# Side-chain changes in a nanobody directed at an McjB-family protein

A phenylalanine on a loop of the target is the most distinctive residue of this site, surrounded in the starting model by side chains from both the framework and the binding loops (CDRs) of a nanobody. The target is a microcin J25-processing protein McjB C-terminal domain-containing protein from Actinomycetes. All structures and binding outcomes described here are computed, and none is measured.

Target sequence: MKARATALVKPAGNTFSGLPAAFSVLVAKVLGRQSPHRIRRVLTAVSRGARPATLAEAEAAHRAVLGSSVMMAGDGCLPRSIAVALLCRLRGRWPTWHVGAQIHPFRAHSWVVAEGVAVGETGDMSRWKSLITVGSQGDPR

Starting nanobody sequence: QLQLVESGGGLVQAGGSMRLSCAASRNPLMSLFGWHRQAPGKQRELVAKIFDRSTYYADSVKGRFTISRDNTKNTVYLQMNSLKVEDTAVYYCAATDFFPGGDYWGQGTQVTVSS

Modelled complex:
Amino acid sequence: MKARATALVKPAGNTFSGLPAAFSVLVAKVLGRQSPHRIRRVLTAVSRGARPATLAEAEAAHRAVLGSSVMMAGDGCLPRSIAVALLCRLRGRWPTWHVGAQIHPFRAHSWVVAEGVAVGETGDMSRWKSLITVGSQGDPR
Amino acid sequence: QLQLVESGGGLVQAGGSMRLSCAASRNPLMSLFGWHRQAPGKQRELVAKIFDRSTYYADSVKGRFTISRDNTKNTVYLQMNSLKVEDTAVYYCAATDFFPGGDYWGQGTQVTVSS
């Protein structure tokens, strides 16, 4: 497999989609090992100047991240959500990024929202309370 | 993997104070910690949780219990004041680690409040 402007790395994406997605995932893995304060500060800074992502844009980034060969099965929700936001940013957009928890059962999760929709989530998101939010949709949080 | 070890439990008289500690085997800076308790014959219930500087307390312990975290010591604390007999339970430390992800529980520490 070789890199080129139009080549697909695998059915879910192409070489250009694959390279930015792979880069976003690698950066997300580094950032995901940092403190909550540092993650929030970095993502806040990175999000500046970006327009809000549409649902279609965020879903496309989500698919590209999941399809990336750098994204490992055991990496978890945090590097995934950060990578989706970073990939959107490389494309001039920003989804709202969240880290949150639910009480019963005691769980934590990280996700992105575009146009009010939690991207790639099929469960009942109403049980989740956001603890960290980084958005460009006019959300003051 | 993350291992959690509780300590500080024991016997205390009603009205007394006690501090529980939960030592973590590594410093998962991006994690949600909680204290749960289970009294004999009852369901396990959340007592307190902490993420970064945000805290939550069950109504039954508000104003009496304080959760805190010392990242330099990889330790989460539960300060329990004005203890009541109904606070008697096994107390568990729990954590959710977001990368690589996972839920972790300690072995539990017994707290017994006598009247």

Numbering is sequential along each chain and follows no antibody scheme. The phenylalanine, target F106, lies against binder L32, H36, K49 and A94. Binder M30, F51 and F98 share a nonpolar patch that includes target P36, L78 and V99. Binder F99 rests among target K29, R33, D75 and P79, and binder D103 forms a salt bridge with target R107.

Each variant is made from, and compared with, the working design: the best binder so far, initially the starting sequence.

## L32→Y and K49→V

With L32→Y in CDR1 and K49→V in CDR2, predicted affinity is much lower. Both original side chains contact target F106, and L32 also meets target A108. The variant cannot be placed reliably, so its contacts are unknown. A bulkier tyrosine and a shorter valine may distort the seat for the target's ring, but their effects cannot be separated.

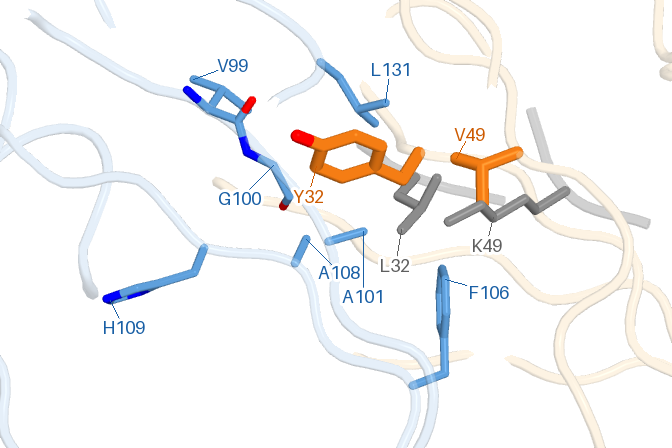
L32→Y and K49→V near target V99, A101, F106, A108 and L131, with old side chains in gray, new ones in orange and target residues in blue. Only one of the repeated predictions is pictured each time, with dashes for its possible hydrogen bonds; the text follows the consensus of the predictions, so the two can differ.

## F99→R

The CDR3 change F99→R is predicted to destabilize the complex. Phenylalanine lies against target K29, R33, D75 and P79, whereas arginine finds no lasting partner, perhaps because the target's lysine and arginine repel it. Binder D52 gains a salt bridge with target R40, but binder L29 and Y56 lose their packing.

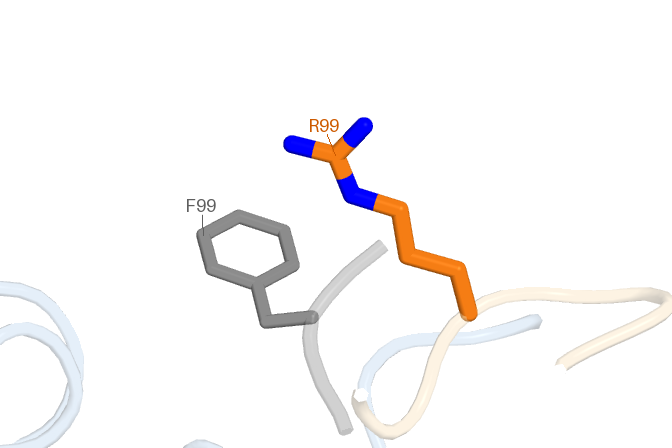
F99→R, with the old binder laid onto the new pose and no target residue close enough to draw.

## M30→T

M30→T in CDR1 gives a predicted loss. Methionine reaches target P36, I39, L78 and V99, all nonpolar. The model settles on no dependable arrangement for the variant, but threonine is plausibly too short and too polar to fill the same space.

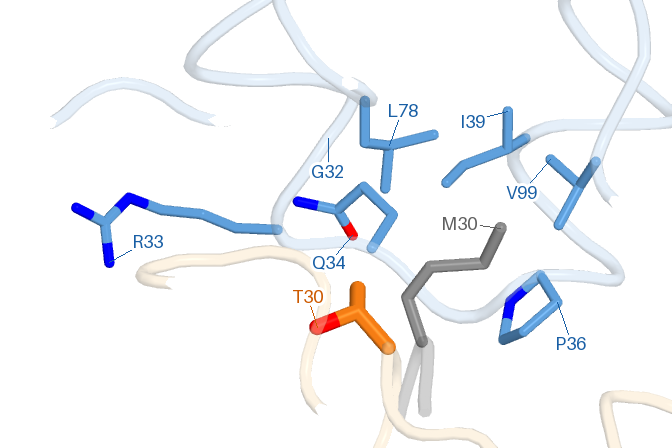
M30→T with nearby target residues, including P36, I39, L78 and V99.

## L29→W and M30→I

Together, L29→W and M30→I are expected to reduce affinity greatly. Binder L29 normally lies along target Q34 and S35, next to the patch that binder M30 occupies. The new contacts are uncertain. Tryptophan may be too large, or isoleucine, though nonpolar, may lack the reach and flexibility of methionine.

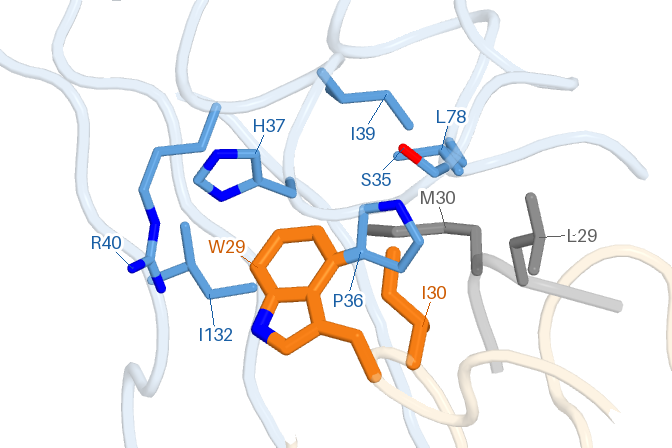
L29→W and M30→I beside target S35, P36, H37, I39, R40 and L78.

## A94→G

Predicted affinity is lower with A94→G, at the base of CDR3. The alanine methyl group touches target F106, while glycine, having no side chain, makes no persistent contact. The loss may reflect a small gap beside the ring or a more flexible backbone.

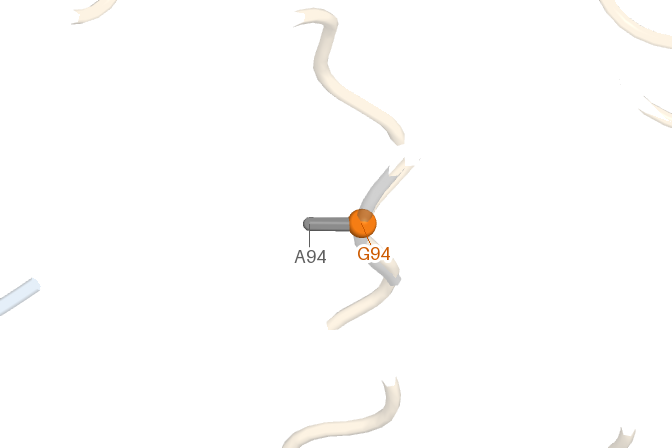
A94→G, with the old binder superimposed on the new pose and no target residue within drawing range.

## G34→D and A94→M

Combining G34→D in CDR1 with A94→M produces a large predicted loss. Binder G34 only grazes target F106, and binder A94 sits directly against it. The variant's position on the target is unresolved. Both replacements add bulk and aspartate adds a charge, so either could make the space less suitable for the ring.

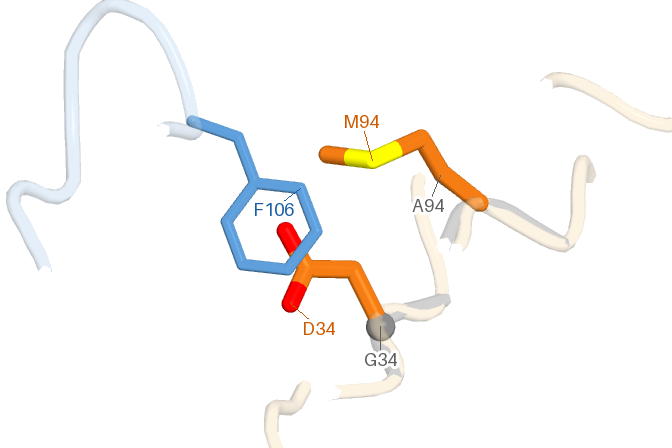
G34→D and A94→M next to target F106, with the variant laid onto the earlier design's pose.

## F51→I

F51→I in CDR2 is expected to reduce affinity. The phenylalanine spans target P36, V99, L131 and I132, and no trustworthy placement emerges with isoleucine. Since both side chains are nonpolar, the result suggests that the breadth or flat shape of the ring matters.

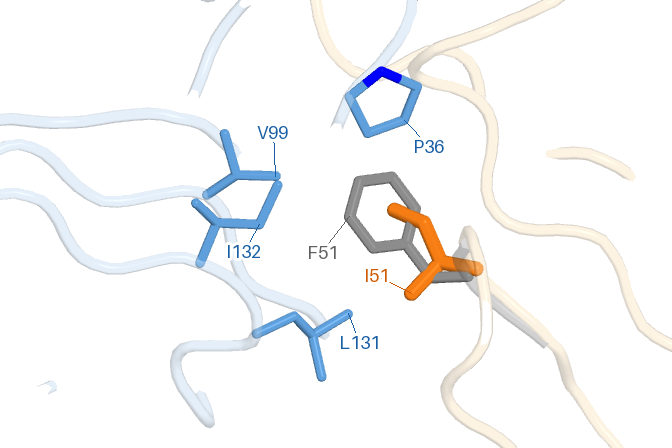
F51→I among target P36, V99, L131 and I132, with the variant laid onto the earlier design's pose.

## F98→M

With F98→M in CDR3, predicted affinity is much higher. Methionine keeps the contacts with target L78, V99 and A108 and adds target C77 and H109. Its backbone also forms hydrogen bonds with the backbone of target C77 and L78. Nearby, binder T96 gains contact with target F106 and a hydrogen bond to the backbone of target A108, while the backbone of binder F99 bonds to target R33.

A slimmer, flexible side chain probably lets the loop settle close enough to pair these polar groups while still covering the nonpolar surface. This variant becomes the working design.

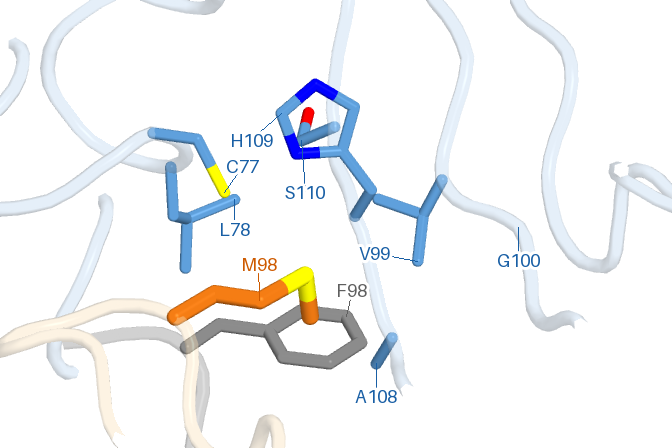
F98→M among target C77, L78, V99, A108, H109 and S110.

## Y56→V and T96→L

Y56→V in CDR2 and T96→L in CDR3 are predicted to destabilize the complex markedly. Valine trades a marginal contact with target I103 for packing against target F106. Leucine lacks the hydroxyl that bonds to the backbone of target A108, and it only brushes target R107. Binder L32, H36 and L46 also lose contacts, although binder F51 gains one. The missing hydrogen bond is a likely contributor, but neither change is tested alone.

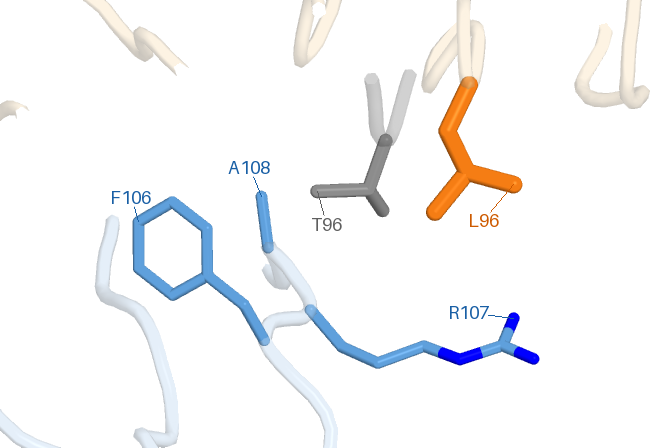
T96→L beside target F106, R107 and A108.

## L29→V and P100→T

A large predicted loss follows L29→V in CDR1 and P100→T in CDR3. Valine retains the contacts with target Q34 and S35, and binder position 100 stays at the fringe, near target D75. However, binder T96 loses its packing against target F106 and R107, and binder F99 loses its hydrogen bond to target R33. One possibility is that the rigid proline holds CDR3 in shape, though the valine may also contribute.

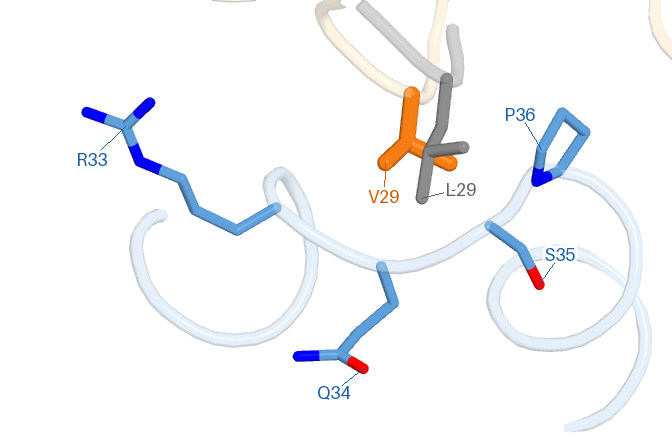
L29→V alongside target R33, Q34, S35 and P36.

## D103→Y

D103→Y in CDR3 leaves predicted affinity about the same. The salt bridge with target R107 gives way to tyrosine packing against that residue. Aromatic rings often lie favorably against arginine, so one interaction may offset the other. The working design keeps D103.

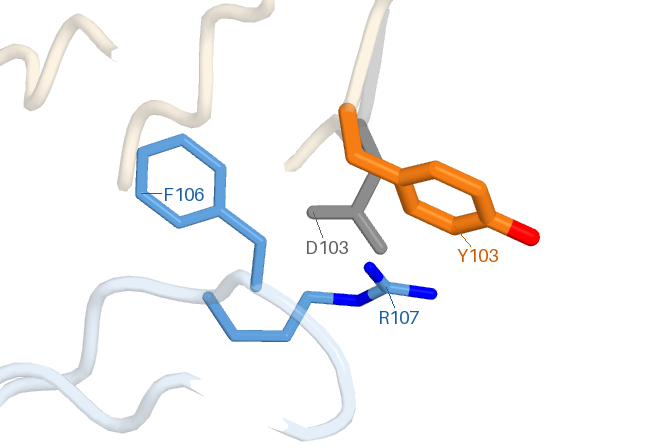
D103→Y near target F106 and R107.

## F99→P

Predicted affinity is much lower with F99→P. In the working design, the phenylalanine contacts target K29, G32, R33, D75, L78 and P79, and its backbone bonds to target R33. The variant yields no reliable bound structure. Proline removes the aromatic surface and constrains the backbone, either of which could unseat the loop.

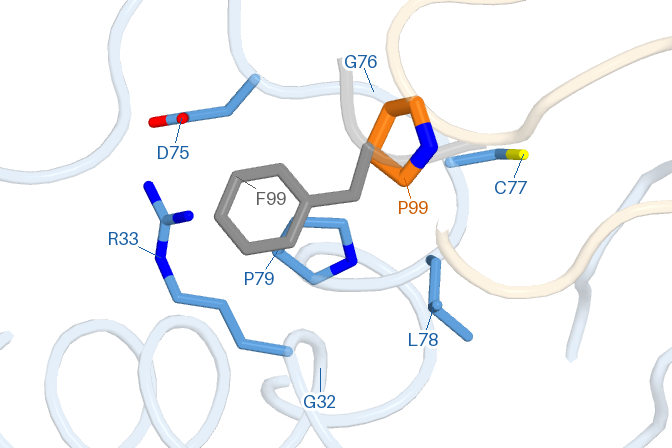
F99→P with surrounding target residues, including G32, R33, D75, L78 and P79.

## F33→M

F33→M in CDR1 is expected to reduce affinity sharply. Old and new side chains alike make only glancing contact with target F106, so direct contacts do not explain the result. Binder L29 loses contact with target Q34, and binder F99 loses its bond to target R33, which hints that the ring supports the nanobody's loops from within.

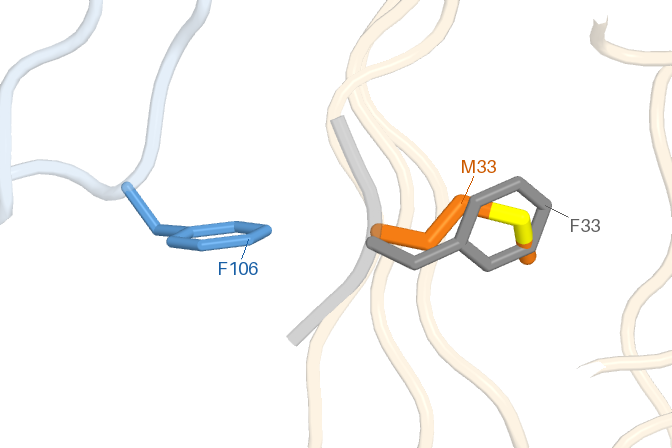
F33→M near target F106.

## L29→R and G101→D

L29→R in CDR1 and G101→D in CDR3 bring a predicted gain. Arginine keeps the contact with target S35, loses that with target Q34 and sits near the like charge of target R38. Where glycine only skims target G74, D75 and G76, aspartate packs against target G76 and C77 and forms a hydrogen bond to the C77 backbone.

These contacts suggest a benefit from anchoring CDR3, but no variant separates the two changes. Both join M98 in the working design.

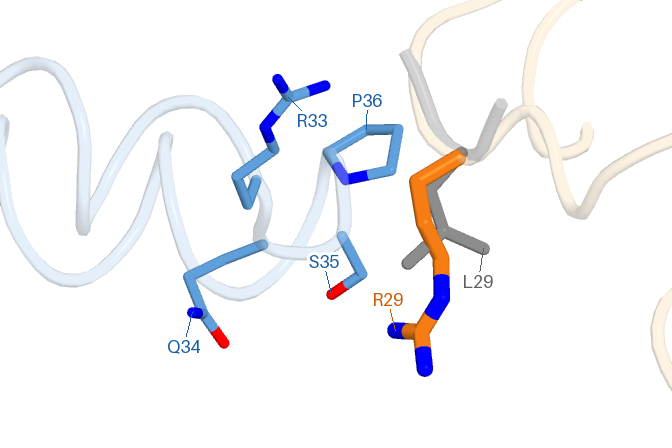
L29→R alongside target R33, Q34, S35 and P36.

## F99→R and D103→L

The pair F99→R and D103→L is predicted to destabilize the complex severely. Arginine exchanges the broad packing of phenylalanine for a hydrogen bond to the backbone of target G74. Leucine touches target F106 but gives up the salt bridge with target R107. Binder M98 also loses its backbone bonds to target C77 and L78. The earlier loss with F99→R alone makes that change a likely contributor.

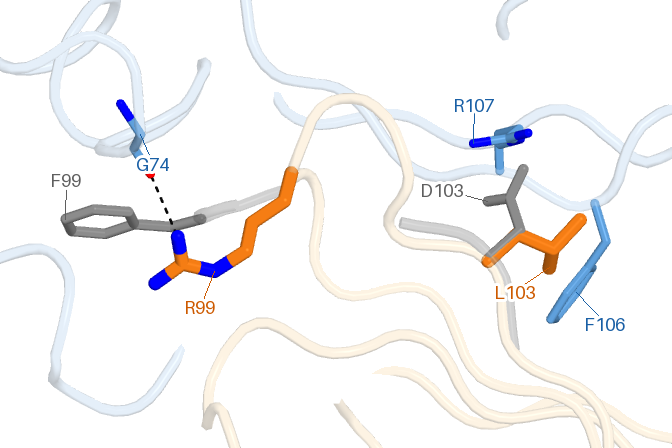
F99→R and D103→L with target G74, F106 and R107, the old binder laid onto the new pose.

## R29→D and L32→Y

With R29→D and L32→Y in CDR1, predicted affinity is much lower. Aspartate removes the positive charge near target R38 but makes only faint contact with target R33 through P36. Tyrosine keeps the contacts with target F106 and A108 and adds target A101, R107 and L131, so wider contact need not mean a better design. Both variants containing Y32 fare poorly, which could reflect crowding, although each carries a second change.

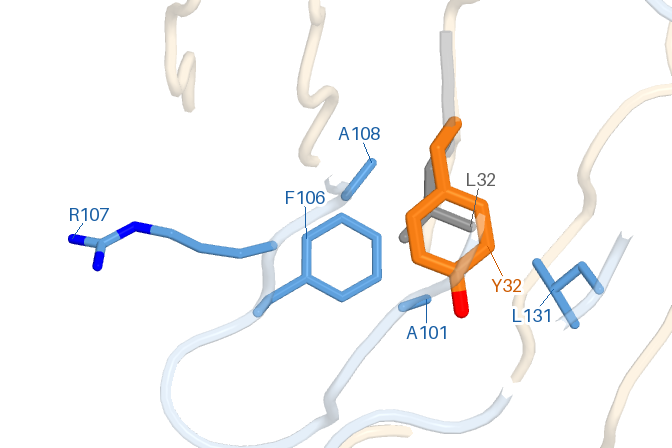
L32→Y among target A101, F106, R107, A108 and L131.

## The resulting design and what the target favors

The best design carries L29→R, F98→M and G101→D. Its predicted affinity is much higher than that of the starting nanobody, and its interface is modelled with confidence.

Final sequence: QLQLVESGGGLVQAGGSMRLSCAASRNPRMSLFGWHRQAPGKQRELVAKIFDRSTYYADSVKGRFTISRDNTKNTVYLQMNSLKVEDTAVYYCAATDMFPDGDYWGQGTQVTVSS

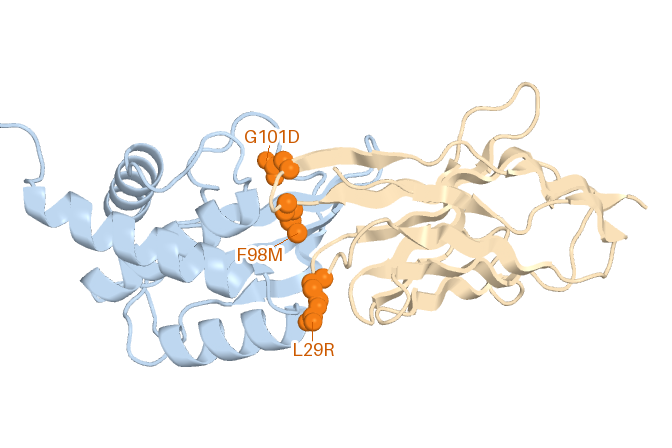
The whole final complex, with the target in pale blue, the binder in pale orange and side chains that differ from the start as orange spheres.

The predictions favor a CDR3 that combines nonpolar packing with hydrogen bonds to the target's backbone. The clearest case is flexible methionine at binder position 98, beside target C77 and L78. Phenylalanine is preferred at binder position 99 over arginine or proline. Binder T96, P100 and D101 also appear useful, though the evidence comes from paired changes. Binder position 103 accepts either aspartate or tyrosine against target R107, while the preference at binder position 29 remains unresolved.

On the patch around target P36 and V99, the predictions favor a long nonpolar side chain at binder position 30 and an aromatic ring at 51. Around target F106, they favor retaining binder L32, G34, K49 and A94, with the untested H36 and L46 completing the enclosure. The changes to avoid are short, branched replacements on the nonpolar patch, added or removed bulk in that enclosure, and loss of the ring at binder F33, which matters in the model despite scarcely reaching the target.